Side-chain changes in a minibinder against an Aquimarina DUF4296 protein

The target was a DUF4296 domain-containing protein from Aquimarina, possibly represented here by a single domain. Its binding site was largely helical and offered both nonpolar and polar side chains. All structures and effects described below came from computation, and none was measured in an experiment.

Target sequence: MRKLLLFTFVISFLTVISCSQDEETTQVSLAEKEYLVKQTIIEFNNSAVKTGKYEAFIKDVSQKSVTAPLSQTELETMVQGFLGDQTQAFLDVYYQLVVLNLTPEEFYSIAYQFEYLRLNVKMRSNKNSGCCDASDSVGANYKELGALLNWACGCQEQ

Starting sequence of the 65-residue binder: NSEEKLSFILGRIIHHAKKQGKKSKKEIVKRQKRVVNLYLKVHKTNKKKVKKIFIFYIKILYSLQ

Predicted complex (target, then binder):
């Protein structure tokens, strides 16, 4: 909420009139949602998991929250830094996924089909790694990214 | 609101491309257009408002060095 208000403040100074195009709203099919979830996982693997950036980000969040929860400003800065280090291919599908506005539960139900794509990460089964807690902290304001981080760490497994 | 979220995303697409040395304005606009087209499919909103937001970010993009 607060970060949207800050960006809204900056953006509101530059509003401009544009053209029109009338069209009925349409629904996004389950197949389109499945495609975007699958592509997000693939690109996340290439951009963040195989490169070590995912593990480094989780460790950084966990280390900085040892004594107290991160402030919203600190977490926002860390999330934007992490996203800025990702490939353009990941960012392209990630922002399309964000527009779908899936709940974490919807994301997990779709992502279940793609568990064969989930890469092994060192921190996955280690409760002391803080991976699930860090992912939940991100998810407070970035629900799609939080769900992806949570899923990639295996936090939904028993 | 959802329109503010769209505005934020379109600006971040520019930011990430510039940070990484990606300078093709046409490619940046293509990525923005994919997001805008999907937004219009997902959300029941005034298409004129969405196009104003998109054109605003195109103008910002073409004013950058």
């Amino acid at each position: 909420m607060r970060k949207l208000l800050l960006f809204t403040f900056v953006i509101s100074f530059l509003t401009v009139i544009s053209c029109s195009q009338d069209e009925e709203t349409t629904q996004v099919s389950l197949a389109e949602k499945e495609y975007l979830v699958k592509q997000t996982i693939i690109e996340f693997n290439n951009s963040a998991v195989k490169t070590g950036k995912y593990e480094a980000f989780i460790k950084d969040v966990s280390q900085k929250s040892v004594t107290a929860p991160l402030s919203q400003t600190e977490l926002e800065t860390m999330v934007q830094g992490f996203l800025g280090d990702q490939t353009q291919a990941f960012l392209d599908v990630y922002y399309q996924l964000v527009v779908l506005n899936l709940t974490p539960e919807e994301f997990y139900s779709i992502a279940y089909q793609f568990e064969y794509l989930r890469l092994n990460v060192k921190m996955r089964s280690n409760k002391n790694s803080g991976c699930c807690d860090a992912s939940d902290s991100v998810g407070a304001n970035y629900k799609e990214l939080g769900a992806l981080l949570n899923w990639a760490c295996g936090c939904q497994e028993q | 609101n959802s329109e503010e979220k769209l505005s934020f995303i379109l600006g971040r697409i520019i930011h990430h491309a510039k940070k990484q040395g990606k300078k093709s304005k046409k490619e940046i606009v293509k990525r923005q257009k994919r997001v805008v087209n999907l937004y219009l499919k997902v959300h029941k909103t005034n298409k004129k408002k969405v196009k104003k937001i998109f054109i605003f970010y195109i103008k910002i993009l073409y004013s950058l060095q």

The binder's first helix laid I9, R12 and H16 around target Y95, while its Q20 hydrogen-bonded to target G84, Q86 and Q88. From the second helix, L38, Y39 and V42 covered target V99 and L100. Binder K5, R34 and K41 formed salt bridges with target E144, D92 and E32, respectively. Each variant was made from, and compared with, the best design so far, called the reference. Mutations always refer to the binder.

The mutation H43->Y, in the loop after the second helix, was predicted to boost binding. Histidine had hydrogen-bonded to the backbone of target V99, whereas tyrosine only grazed target V99 and N101. These contacts did not explain the improvement. The variant became the reference.

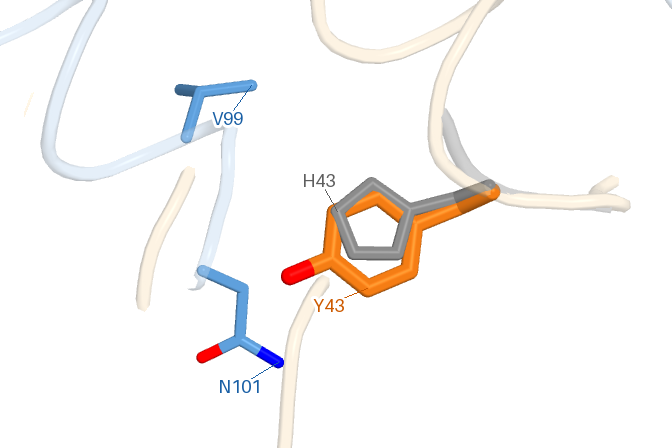
H43->Y beside target V99 and N101, with the old side chain in gray, the new one in orange and target residues in blue. Throughout, dashed lines are the polar contacts of just the one model drawn; the text follows the consensus of the predictions, so the two can differ.

In the first helix, R12->Q gave a predicted gain. Arginine had lain against target Q80 and Y95 but hydrogen-bonded only to Q80. Glutamine bonded to both and still rested on Y95. Nearby, binder H16 left Y95, bonding instead to Q80 and touching target G84. A shorter, neutral amide, able to donate and accept hydrogen bonds, may have suited this uncharged pocket better. Q12 was carried forward.

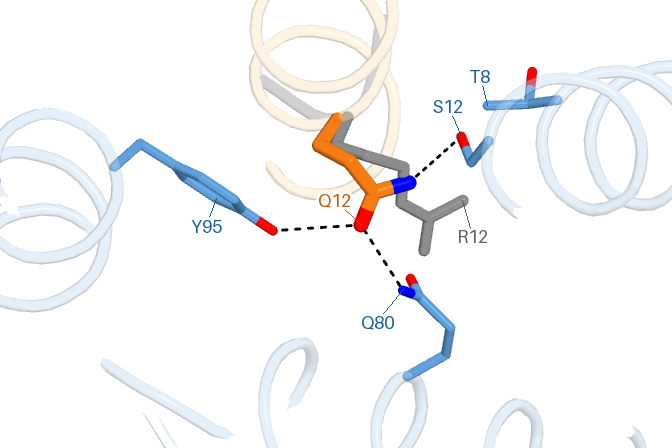
R12->Q with target Q80 and Y95.

Together, K22->R, R31->L and L64->Q were predicted to diminish binding. Loop positions 22 and 64 had no lasting target contact before or after. In the second helix, leucine at 31 still touched target D92 but could not reproduce arginine's hydrogen bond to target Q88. Binder Q20 also lost its bond to Q88, although I13 gained contact with target Y95. Weaker pairing with Q88 was a plausible cause, but no mutation was tested separately.

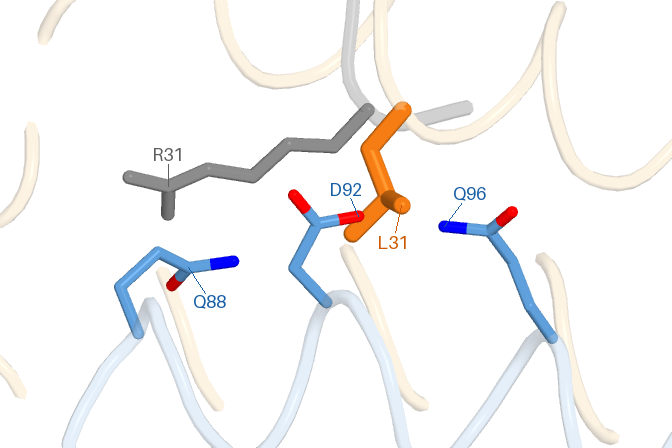
R31->L with target Q88, D92 and Q96.

K41->R, late in the second helix, was predicted to be neutral. Arginine preserved the salt bridge to target E32 and added contact with target V28. The binder shifted, bringing its I58 against target F13, but the extra contacts brought no clear advantage, and lysine stayed.

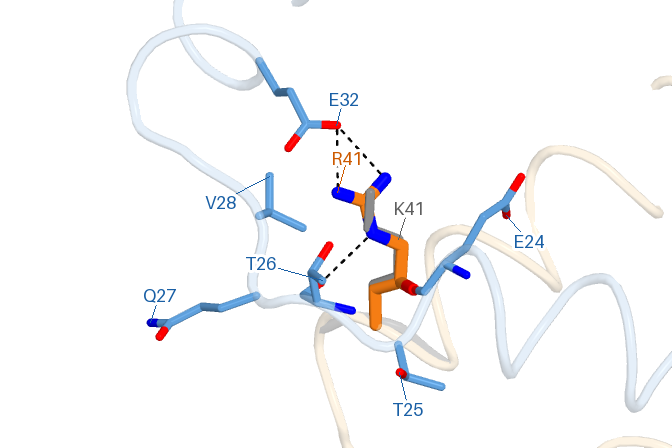
K41->R with target T26, V28 and E32.

A large predicted loss followed from I13->M, A17->K and K44->Y. In the first helix, methionine at 13 pressed more fully against target Y95 than isoleucine had, while lysine at 17 lost alanine's faint contact with target Q88. In the loop, tyrosine at 44 lost lysine's marginal contact with target E23. The binder also moved, and these modest local changes did not account for so large an effect.

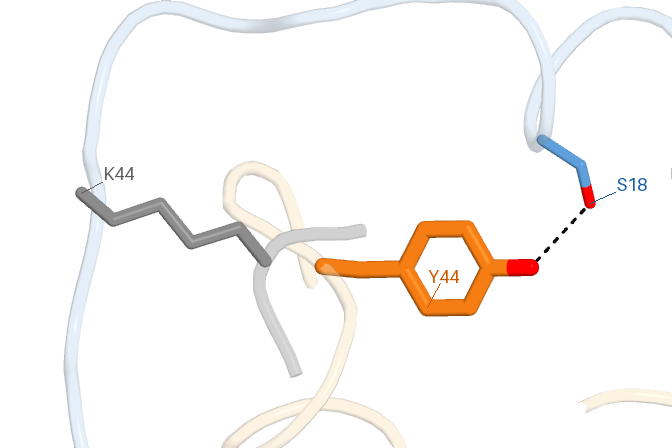
K44->Y near target S18.

The second-helix mutation V35->I left predicted binding essentially unchanged. Valine had rested on target Y95, and the larger isoleucine also reached target Q96 and V99. Binder R34 gained contact with Q96, but H16 lost its hydrogen bond to target Q80. The position evidently had room for an extra methyl group without profiting from it. Valine was retained.

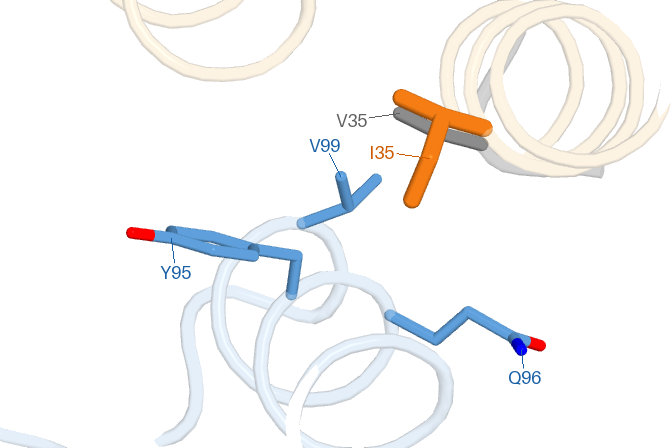
V35->I with target Y95, Q96 and V99.

E4->N, near the start of the first helix, was predicted to be neutral. Neither residue engaged the target consistently, so removing the negative charge appeared to matter little. The reference stood.

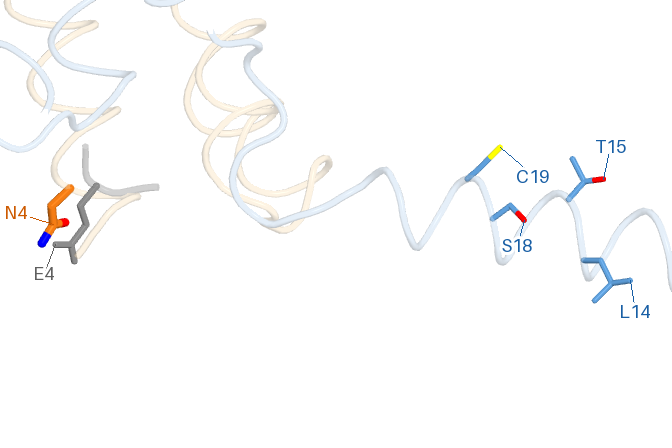
E4->N near target L14, T15, S18 and C19.

The combination of I9->L, A17->Q and R34->E was predicted to be strongly deleterious. No reliable bound arrangement emerged, so the new contacts were unknown. In the reference, I9 had lain against target Y95 and V98, A17 had brushed target Q88, and R34 had paired with target D92. Glutamate at 34 would replace that attraction with repulsion, but the reshaped side chain at 9 or the added bulk at 17 could also have contributed.

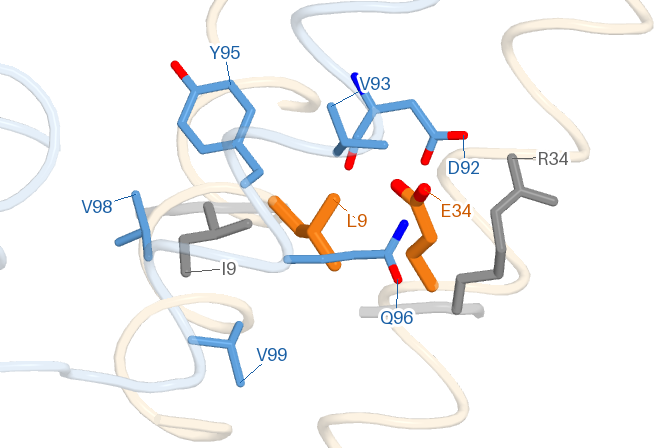
I9->L and R34->E laid onto the reference pose, with target D92, Y95 and V98.

S2->G was predicted to diminish binding. Neither side of the exchange involved a stable target contact, so the interface offered no explanation. Glycine makes a backbone more flexible and might have frayed the start of the first helix.

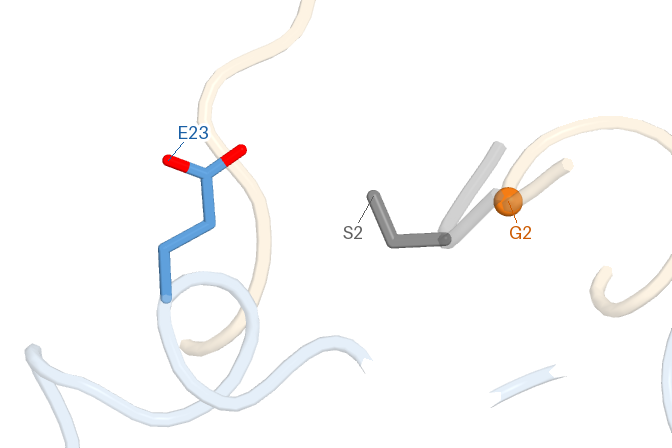
S2->G near target E23.

Enlarging a first-helix side chain with H16->W made no appreciable difference to predicted binding. Tryptophan kept histidine's contacts with target Q80, L83, G84 and L91, added contact with target Y95, and moved its hydrogen bond from Q80 to Y95. The binder shifted, perhaps to accommodate the larger ring. Histidine was kept.

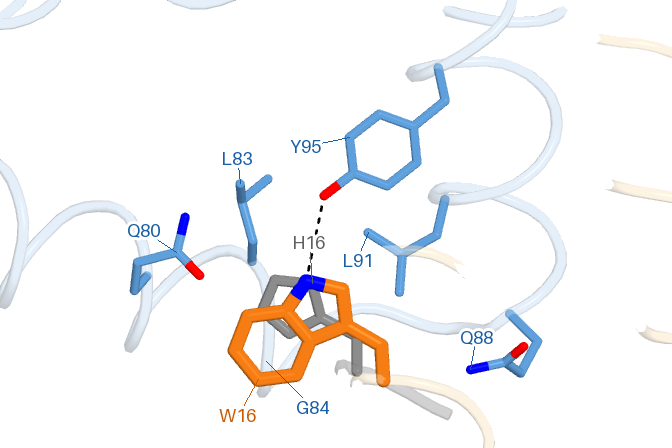
H16->W with target Q80, L83, G84, L91 and Y95.

H15->Y, K23->S and K41->R together were predicted to be beneficial. Tyrosine at 15, in the first helix, only skimmed target Q80, as histidine had. Serine at loop position 23 came lightly into contact with target Q88, which lysine had not. Arginine at 41 kept the salt bridge to target E32, lay against target V28 and hydrogen-bonded to the backbone of target T26. Binder I13 also settled against target Y95. Since K41->R alone had been neutral, the gain probably involved one or both of the other mutations. All three entered the reference.

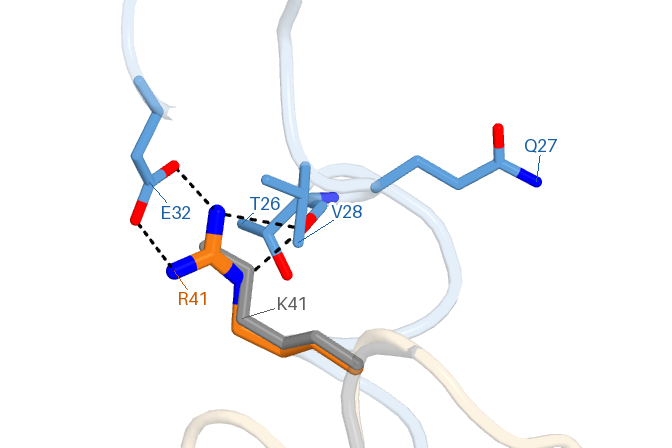
K41->R with target T26, Q27, V28 and E32.

On this background, R41->I was predicted to be neutral. Isoleucine maintained contact with target V28 but gave up the bonds to target E32 and T26, and binder V42 lost touch with target V99. The polar interactions at 41 thus seemed dispensable, perhaps because water competes for such bonds. Arginine nevertheless remained in the reference.

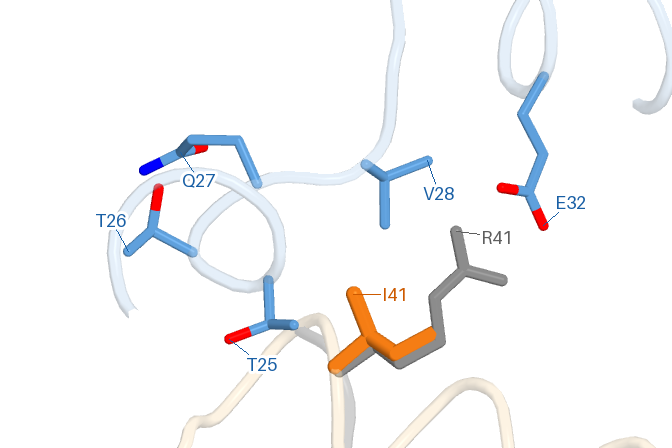
R41->I with target T26, V28 and E32.

Combining Y43->L, F54->Y and I58->S produced a predicted loss. In the reference, Y43 now hydrogen-bonded to the backbone of target V99. In the third helix, F54 lay against target F13, and I58 against target L6 and V10. None of the replacements held a target contact, and binder Y39 took over from V42 against V99. Either the missing hydrogen bond or the more polar face of the third helix could have been responsible.

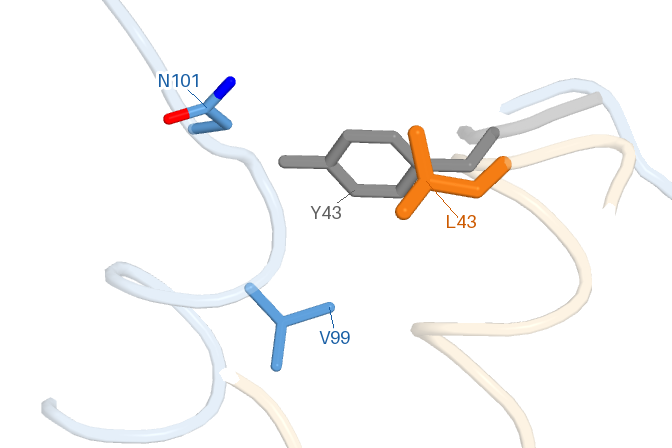
Y43->L with target V99 and N101.

V29->A, L40->M and I58->V were predicted to diminish binding sharply. In the second helix, alanine at 29 lost valine's contact with target F9, and methionine at 40 exchanged a glancing contact with target I17 for equally faint ones with target S20, Q21 and D22. Valine at 58 left target L6 and scarcely reached target V10. The binder shifted, so that its L10 met target F13 and its I14 met target T8 and F9, while its V42 left target V99. Shrinking two nonpolar side chains may have loosened the fit against the target's N-terminal helix, though their effects could not be separated.

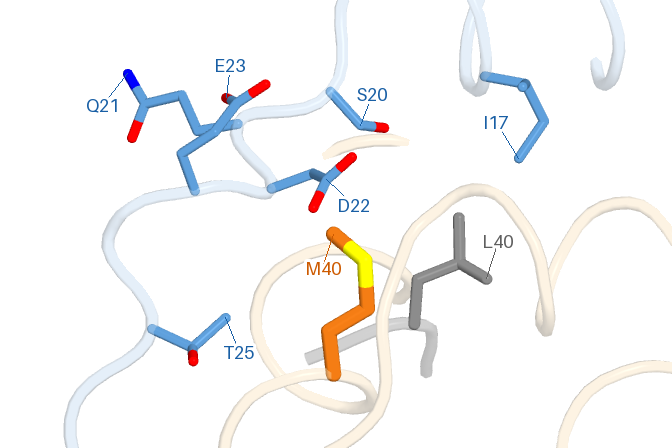
L40->M with target I17, S20, Q21 and D22.

The set H16->F, V42->F and Y43->R gave a large predicted loss. The variant could not be placed on the target with confidence. Phenylalanine at 16 could not supply histidine's hydrogen bond to target Q80, nor the alternative bond that tryptophan had made. A ring at 42 may have crowded target V99 and L100, where valine had fitted, and arginine replaced the tyrosine bonded to the V99 backbone. Any of these might have disrupted the complex.

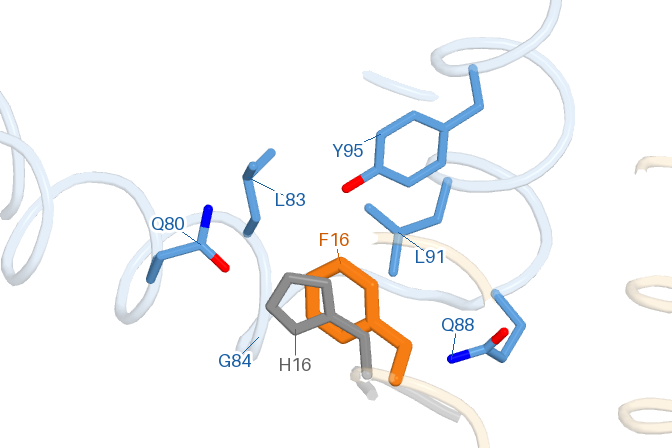
H16->F laid onto the reference pose, with target Q80, L83, G84, L91 and Y95.

The single mutation R34->F, in the second helix, was predicted to be deleterious. Phenylalanine kept the contact with target Q96 but could not form a salt bridge with target D92. Binder R31 paired with D92 instead, and binder V35 lost contact with target Y95. The substitute salt bridge apparently did not compensate. Along with the earlier variant containing R34->E, this suggested a preference for positive charge at 34.

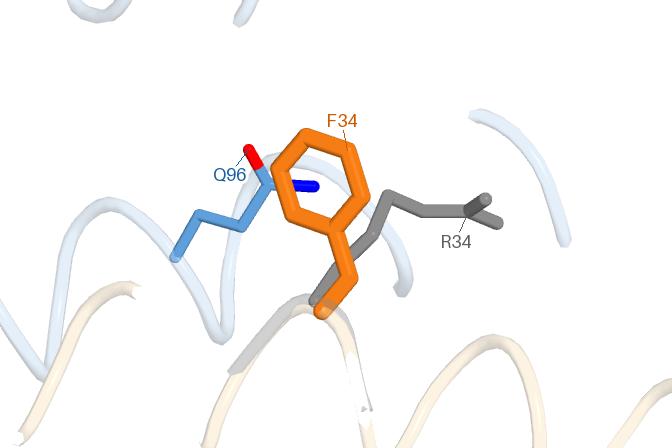
R34->F with target Q96.

F54->L, in the third helix, had no clear effect on predicted binding. Leucine did not maintain phenylalanine's contact with target F13, which implied that this aromatic pairing contributed little. Phenylalanine stayed.

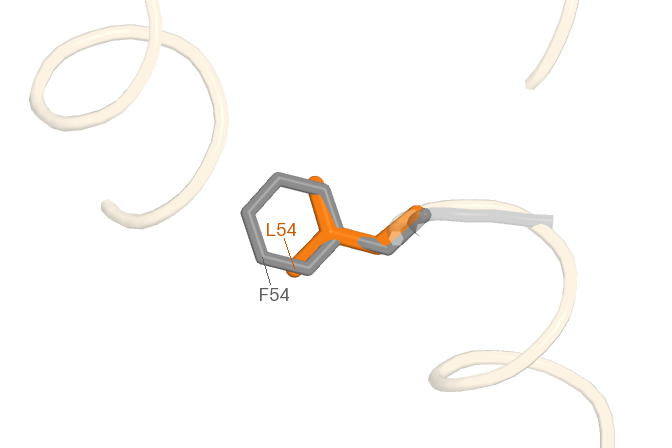
F54->L, with no target residue close enough to be drawn.

At the same position, F54->M was predicted to be neutral. Methionine also failed to reach target F13, and binder V42 lost contact with target V99. This tolerance suggested that the earlier loss with F54->Y, Y43->L and I58->S was not simply due to parting from F13. The reference was unchanged.

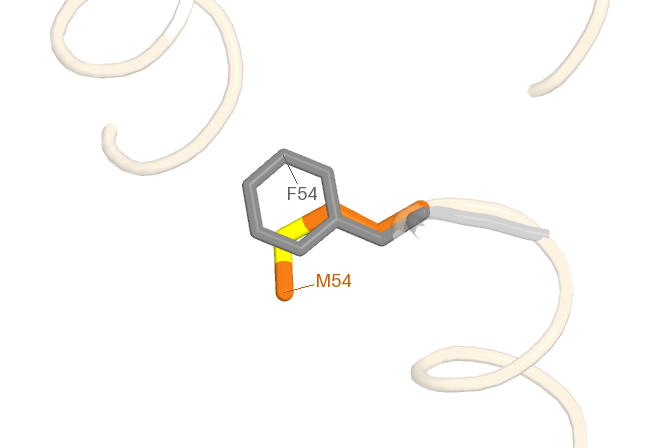
F54->M, with no target residue near enough to be shown.

K51->L, also in the third helix, brought neither a predicted gain nor a predicted loss. Lysine had lain against target L14, and leucine lay against target F13 instead. One nonpolar contact seemed to substitute for another, and the mutation was not adopted.

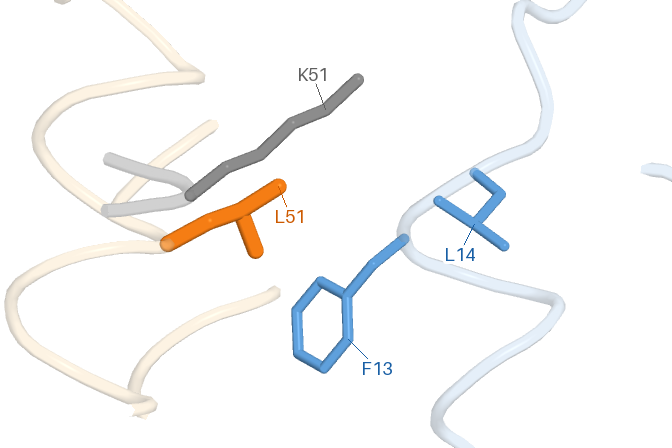
K51->L with target F13 and L14.

The best design therefore carried R12->Q, H15->Y, K23->S, K41->R and H43->Y. It showed a large predicted gain over the starting binder, and its interface was modelled with confidence.

Final binder sequence: NSEEKLSFILGQIIYHAKKQGKSSKKEIVKRQKRVVNLYLRVYKTNKKKVKKIFIFYIKILYSLQ

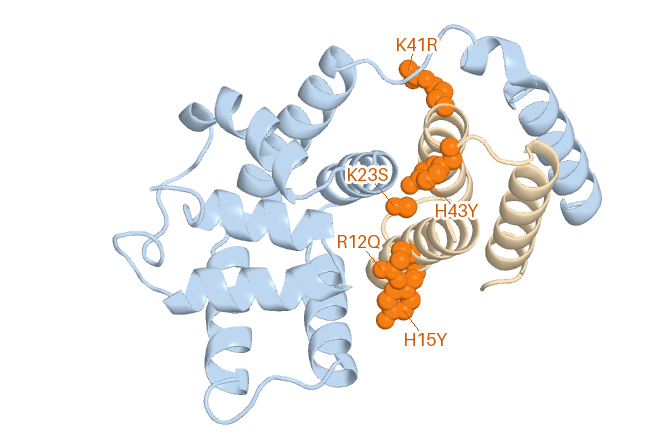
The final complex, with the target in pale blue, the binder in pale orange and the side chains that differ from the start as orange spheres.

Overall, the predictions favored a binder that surrounded target Y95 and its neighbors V98, V99 and L100 with aliphatic side chains, at binder positions 9, 13, 35, 38 and 42. Beside this core, they favored neutral hydrogen-bonding residues: glutamine over arginine at 12, and histidine or tryptophan at 16, facing target Q80 and Y95. Arginine was preferred at 34, opposite target D92, and tyrosine over histidine at 43. Binder Q20 and R31 bonded to target Q88, and K5 paired with target E144, although none was tested alone. A further nonpolar patch, including binder V29, I55 and I58, covered the target's N-terminal helix from L6 to L14.

Positions 4, 41, 51 and 54 tolerated the single substitutions tried, and added contacts at 16 or 35 brought no predicted benefit. The predictions argued against removing the positive charge at 34 and against glycine at 2. Less certainly, because the evidence came from combined mutations, they also argued against giving up the hydrogen bonds to target Q88, shrinking the side chains at 29 and 58, enlarging A17, or placing phenylalanine at 16 and 42.